# A nanobody against DndE, replacement by replacement

Our target is the DNA sulfur modification protein DndE from Halomonas, possibly a single domain of it: MLTDRKFSLTKKTEDRLKRAKQASGQSINQLANENFFLSLEKNFKVRLENLERPTMGTIKLDKSTWLGECQVVVEVALKNLYPSASPDEAAILWALHVESGI

Our starting nanobody: QVQLQESGGGLVQAGGSLRLSCAASERTVRLIFAGWFRQAPGREREFLAQILGGVTTIYYAESVKDRTTISRDNAKNTVYLEMNNLNADDTGIYFCAAVDLSGSSGGPLQLYWGQGTQVTVSS

Co-folded model of the target and the binder:
């Protein structure tokens, strides 16, 4: 399960998606969802034992705001991929998945 | 507009098997999450099985993994759930879910749920 605390994208991703938002008109959370699912399509996976915290962005939202209608599907995917991850580790892993999709 | 339709539910004897189908109403080429959930009366919706990354990565809920198979026929744009050795705890409404990440041109991501199909296990 993702954390109940607010969390952010990686800094790299946030900067990239702000530019894409200007071009597409989609919100940053819509773009984040798309890139998360692109990461699943390409079978991206992080080795949890090697997890290092990246530089994080400044936009902090709760999981319901980031994920919207996709919350149950995203949380299930993260639980299946990373069954031993803590809620805070899952937020970092989510951010890395979004980054891999950009 | 894509709609998902489950089929294959109904009354099943304990110890028997079920085979559910989830078909998309339109041809779509990039259903990147396909999964099955169920909901028993008075309980929360429960994850059963999913396919990630096209058809290469498959996960099952621990409680059903030894008797459950998820599969996909891309030509028919259909996802299947097969479950053996049924018992009364398997009674409920079974839902499929899929995410459509359409087109090379992009567009809003869409999550689809089926309407559900009832499975009732009798002794």
């Amino acid at each position: 399960m993702l954390t109940d605390r607010k969390f952010s994208l990686t800094k790299k991703t946030e900067d990239r998606l702000k530019r894409a938002k200007q071009a597409s008109g989609q919100s940053i959370n819509q773009l984040a969802n798309e890139n998360f699912f692109l990461s699943l399509e390409k079978n991206f996976k992080v080795r949890l034992e090697n997890l290092e915290r990246p530089t994080m962005g400044t936009i902090k939202l709760d999981k319901s705001t980031w994920l919207g209608e996709c919350q149950v599907v995203v949380e299930v995917a993260l639980k299946n991929l990373y069954p031993s991850a803590s809620p805070d580790e899952a937020a970092i892993l989510w951010a890395l998945h979004v980054e891999s999709g950009i | 507009q894509v709609q998902l339709q489950e089929s294959g539910g109904g009354l099943v004897q304990a110890g028997g098997s079920l085979r559910l189908s989830c078909a998309a109403s339109e041809r779509t080429v990039r259903l990147i999450f396909a999964g099955w959930f169920r909901q028993a009366p008075g309980r929360e919706r429960e994850f059963l099985a999913q396919i990630l990354g096209g058809v290469t990565t498959i996960y099952y809920a621990e409680s059903v993994k030894d008797r459950t198979t998820i599969s996909r026929d891309n030509a028919k744009n259909t996802v299947y759930l097969e479950m053996n050795n049924l018992n009364a705890d398997d009674t409920g409404i079974y839902f499929c879910a899929a995410v459509d990440l359409s087109g090379s041109s992009g567009g809003p991501l869409q999550l689809y749920w089926g309407q559900g199909t009832q499975v009732t296990v009798s002794s």

The site is mostly helical. On the target, hydrophobic F37, L38, V72, V73, V76 and L81 lie among acidic E34, E41 and E69 and polar N80. Numbering runs sequentially along each chain and follows no antibody scheme. Every structure and binding outcome here is computed, with nothing measured.

## CDR3 and CDR2

We begin with L111Y, at a CDR3 leucine that rests against target C70 and V73. The design ranks far worse and has no reliable modelled pose. The ring is probably too bulky for this spot.

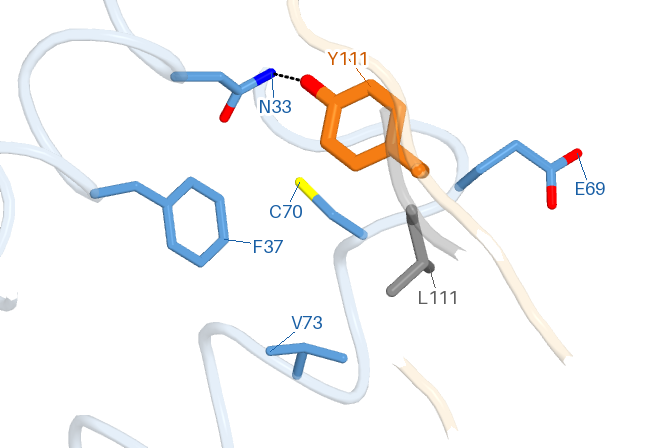
L111Y near target F37, E69, C70 and V73, with the old side chain gray, the new one orange and target residues blue. Here and below, any dashes link polar atoms that lie close in one sampled model; the text follows the consensus of the predictions, so the two can differ.

Trial 2 is L101H, where the CDR3 leucine touches target E34 and L38. Predicted binding is about unchanged, so we keep the leucine. Histidine only grazes E34, but gains and losses elsewhere may even things out.

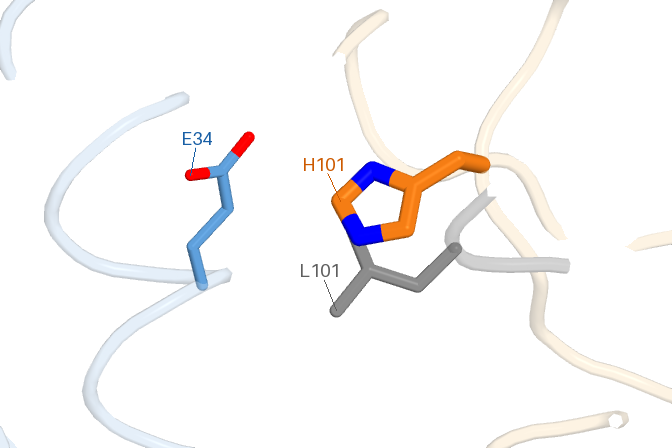
L101H beside target E34, with the old binder laid onto the new pose.

Trial 3 pairs Q50L and G53K in CDR2. Q50 hydrogen-bonds to target N80, while G53 skims target L40, E41 and N43. The modelled interaction gets weaker. Leucine cannot make that hydrogen bond, a plausible cause, and lysine hardly reaches E41.

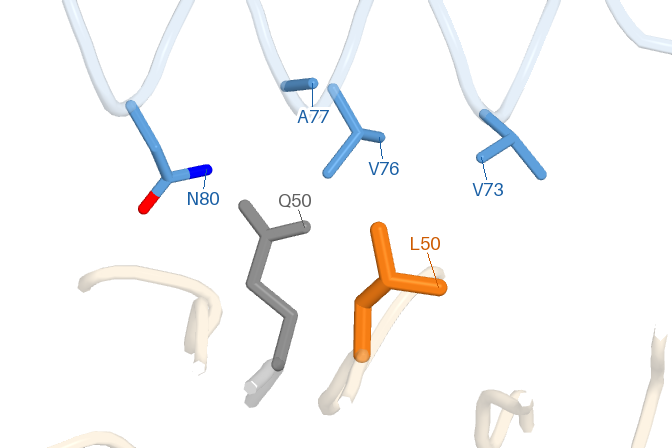
Q50L with target V73, V76, A77 and N80.

Trial 4 makes Y59W, G107Y and L109Y. Y59 in CDR2 lies against target N80 and L81. In CDR3, G107 brushes target Q26 and E34, and L109 touches target F37 and E34, bonding to the latter through the backbone. This ranks worse. Y107 gains a hydrogen bond to target Q30, but the backbone bond goes and framework contacts thin out, perhaps because the larger rings shift the binder.

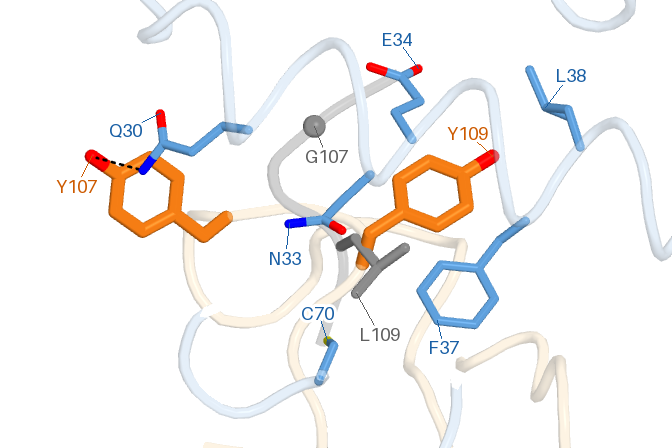
L109Y and G107Y around target Q30, E34 and F37.

Trial 5 combines V99D and L111S in CDR3, where the valine meets target F37 and the leucine meets C70 and V73. Predicted binding is much weaker, with no dependable pose. Either could be responsible, though a charge against a hydrophobic ring looks costly.

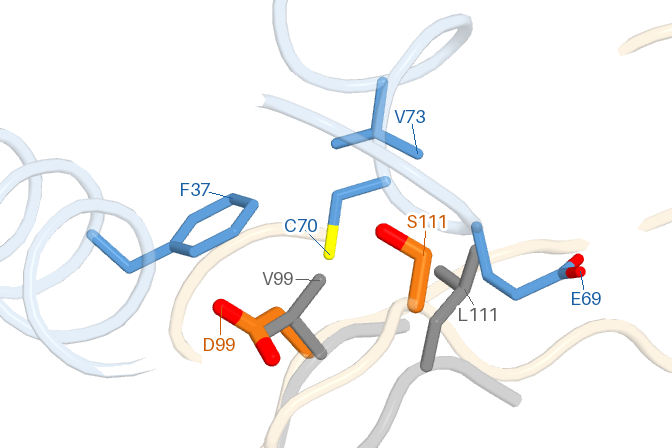
L111S and V99D with target F37, C70 and V73.

Trial 6 is G53Q alone, at the glycine skimming target L40, E41 and N43. It is predicted to be helpful and becomes the running best. Glutamine touches the same residues just as lightly, and binder L101 loses target E34, so the contacts don't explain the gain.

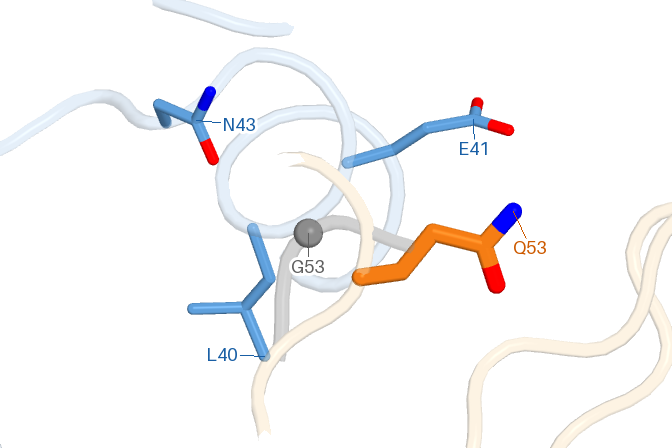
G53Q beside target L40, E41 and N43.

Trial 7 makes Q53I, G54I and L111N. Q53 grazes the target, its neighbor G54 has no lasting contact, and L111 now touches target E69, C70 and V73. The set is predicted to be harmless, but is not kept. I53 loses touch, I54 reaches target E41, and N111 gives up V73 while gaining a backbone hydrogen bond to E69. These changes may offset one another.

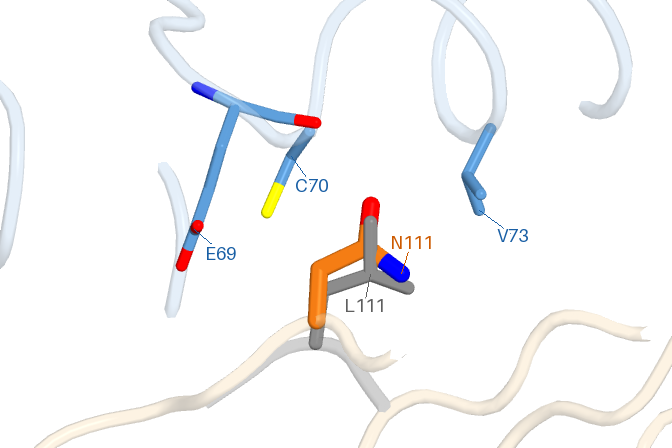
L111N with target E69, C70 and V73.

## The target's hydrophobic face and its rim

Trial 8 brings R30N, Y59D and L101G. R30 in CDR1 forms a salt bridge with target E41, Y59 covers target N80 and L81, and L101 touches target F37 and L38. The design ranks far worse, and no trustworthy pose emerges. Losing a charge pair and hydrophobic cover together is probably too much.

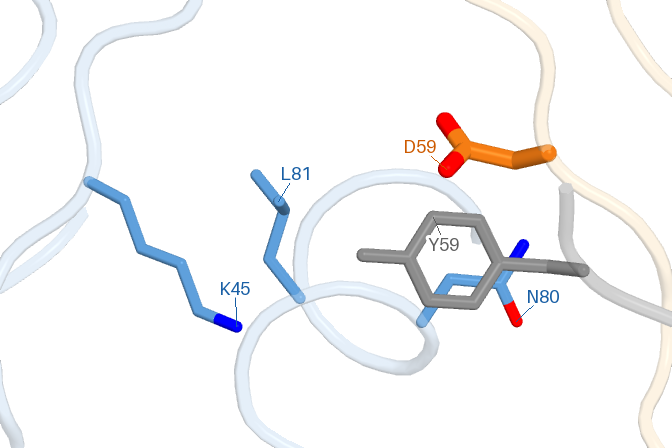
Y59D near target K45, N80 and L81.

Trial 9 makes I32P, Y59A and L111N. I32 in CDR1 meets target F37 and E41, Y59 meets N80 and L81, and L111 meets E69, C70 and V73. Predicted binding is weaker. Proline loses E41, alanine loses L81, and asparagine only brushes its neighbors. Since L111N was tolerated earlier, its companions may matter more.

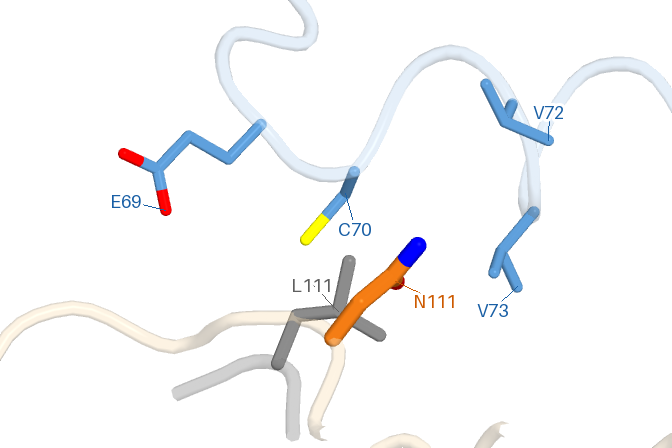
L111N among target E69, C70, V72 and V73.

Trial 10 is P108Y, at a CDR3 proline lightly touching target Q26, Q30 and E34. The ranking holds about level, and proline stays. Tyrosine settles against Q26, a contact that seems to add little.

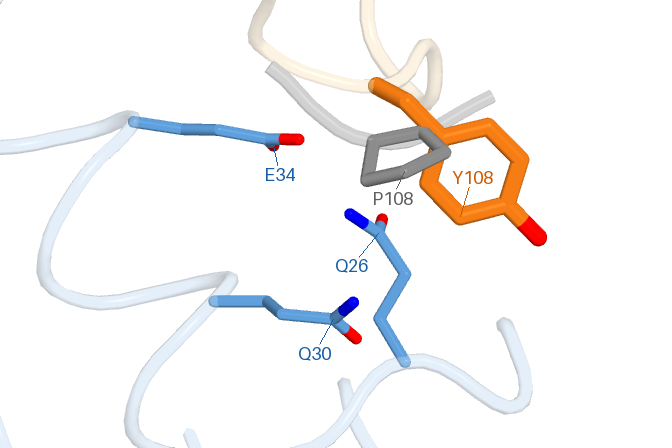
P108Y with target Q26, Q30 and E34.

Trial 11 combines F33W, G54R and L109A. In the running best, neither F33 in CDR1 nor G54 holds a contact, while L109 touches target E34 and F37 and bonds to E34 through the backbone. The modelled interaction gets stronger, and all three carry forward. W33 reaches target V73, R54 forms a salt bridge with E41, and A109 keeps only F37. Added hydrophobic cover and charge pairing are plausible reasons, though no replacement is tested alone.

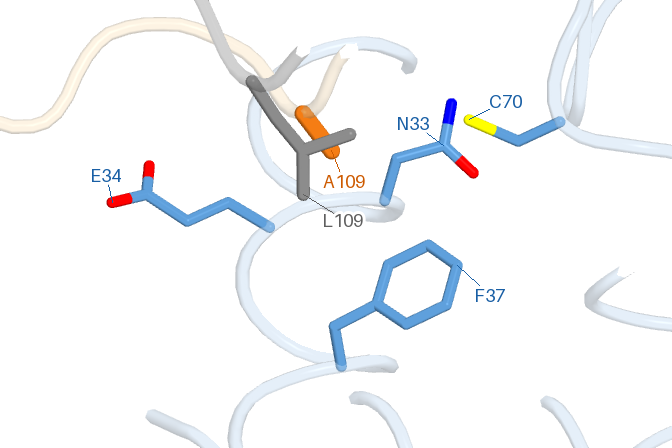
L109A near target N33, E34, F37 and C70.

Trial 12 makes I32L, Q53G and L111P. I32 now touches target F37, L38 and E41, Q53 has no lasting partner, and L111 sits against target C70 and V73. This ranks far worse. L32 loses L38, P111 exchanges V73 for E69, and binder R54 no longer nestles against E41. Proline may distort CDR3, but the helpful glutamine is also gone.

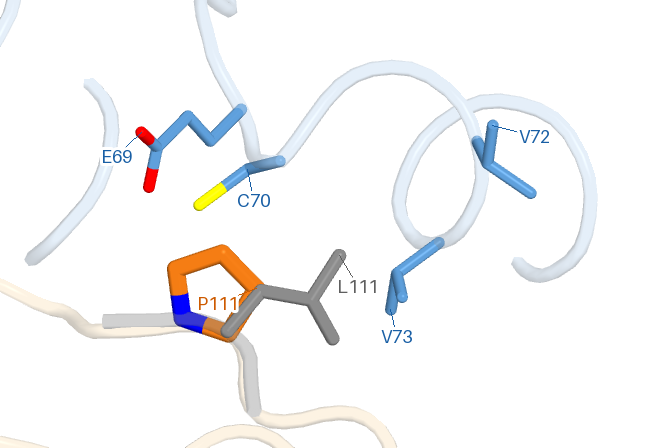
L111P with target E69, C70, V72 and V73.

Trial 13 pairs I32R, at the isoleucine against target F37, L38 and E41, with R54H, at the arginine bridging to E41. The pair is predicted to be harmful. R32 takes over the salt bridge but leaves F37 and L38, while H54 merely touches E41. Moving the charge apparently costs hydrophobic contact.

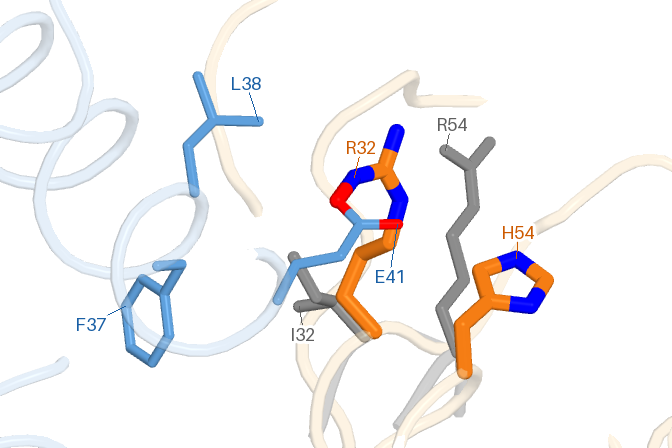
I32R and R54H beside target F37, L38 and E41.

Trial 14 makes W33R, Y59I and G107A. W33 lies on target V73, Y59 covers target N80 and L81, and G107 skims target Q26 and E34. Predicted binding is much weaker, and the pose becomes uncertain. Arginine likely suits the hydrophobic face poorly, although the other replacements may contribute.

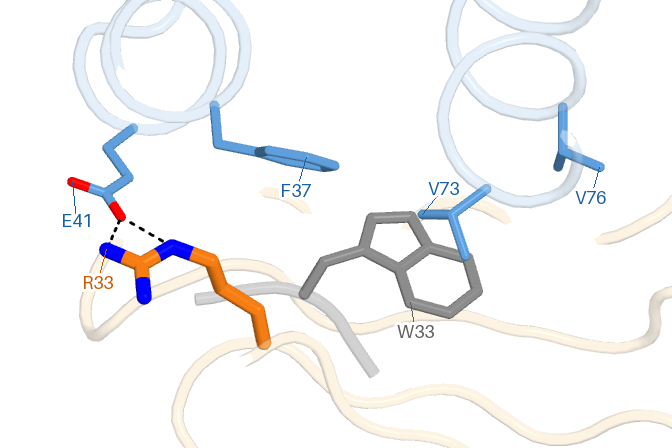
W33R near target F37, E41, V73 and V76.

## Around the target's glutamates

Trial 15 is L111I, again at the leucine against target C70 and V73. It ranks about the same and is not kept. Isoleucine retains V73 and trades C70 for E69, suggesting that a similar size and chemistry will do.

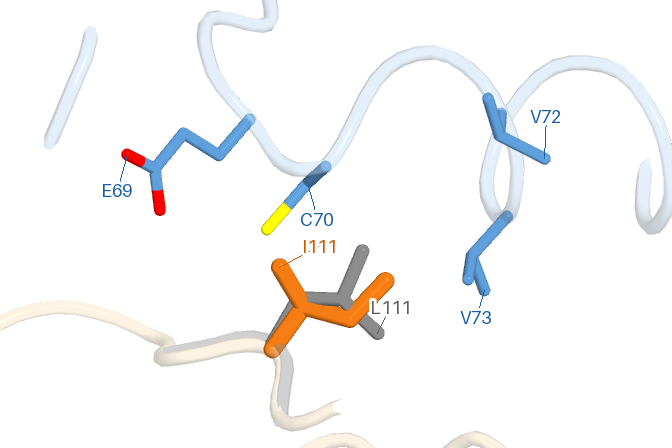
L111I with target E69, C70, V72 and V73.

Trial 16 pairs I32E and V55N. I32 touches target F37, L38 and E41, and V55 in CDR2 touches target N43. The modelled interaction gets much weaker. N55 hydrogen-bonds to the backbone of E41, but E32 loses the hydrophobic contacts and puts a negative charge near that glutamate, probably repelling it.

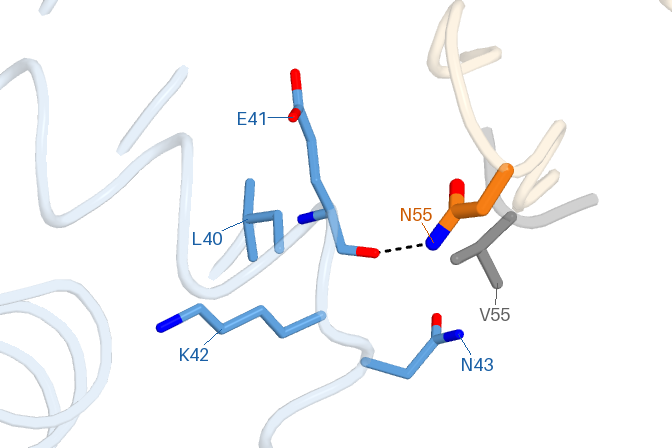
V55N beside target L40, E41, K42 and N43.

Trial 17 makes S105P and Q110R, at CDR3 positions with no persistent target contact. Predicted binding is stronger, giving a new running best. R110 forms a salt bridge with target E69, and binder L111 gains a backbone hydrogen bond there. The charge pair is the likelier explanation, though P105, still out of contact, might stiffen the loop.

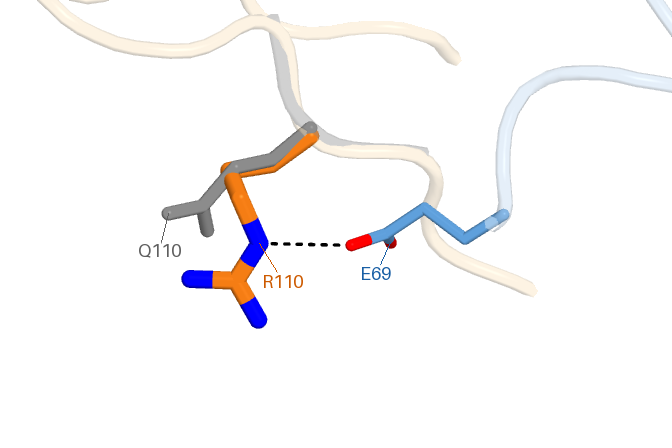
Q110R with target E69.

Trial 18 is L101P, at the leucine against target E34 and L38. It ranks far worse. Proline only grazes E34, and binder A109 loses target F37. Because histidine also gave up L38 without penalty, a distorted loop is the more likely reason.

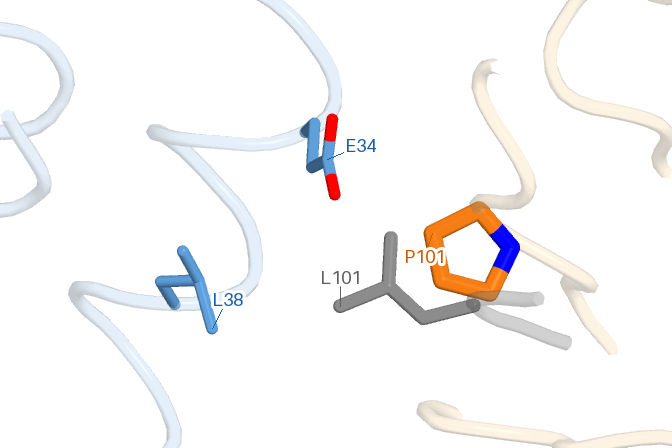
L101P with target E34 and L38.

## The whole interface

The overall best comes from trial 17. It carries F33W, G53Q, G54R, S105P, L109A and Q110R, ranks far better than the start, and has a confidently predicted interface.

Its sequence: QVQLQESGGGLVQAGGSLRLSCAASERTVRLIWAGWFRQAPGREREFLAQILQRVTTIYYAESVKDRTTISRDNAKNTVYLEMNNLNADDTGIYFCAAVDLSGSPGGPARLYWGQGTQVTVSS

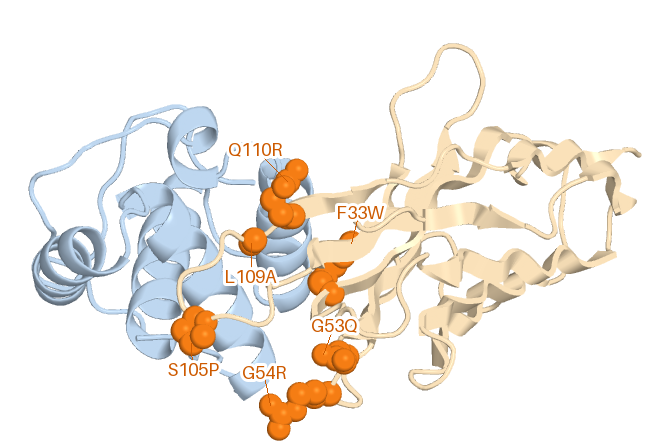
The final complex, with the target pale blue, the binder pale orange and side chains that differ from the start as orange spheres.

So what does this target want? The predictions favor hydrophobic cover over target F37, L38 and V73, supplied by binder I32, W33, V99, L101, A109 and L111. Framework F37, F47 and W113 of the binder extend that cover to target V72 and V76. At target N80 and L81, they favor keeping the binder's hydrogen-bonding Q50 and aromatic Y59, although neither is varied alone.

Around this core, the predictions favor arginines facing glutamates. Binder R30 bridges to target E41, with R54 resting alongside, and R110 bridges to target E69. Glutamine is preferred to glycine at binder position 53, for reasons the contacts leave open.

The clearest things to avoid are tyrosine at binder position 111, where leucine or isoleucine fits, and proline at 101. From combined replacements, and so less certainly, the predictions also disfavor charges at binder positions 32, 33 and 99, especially an acid beside target E41.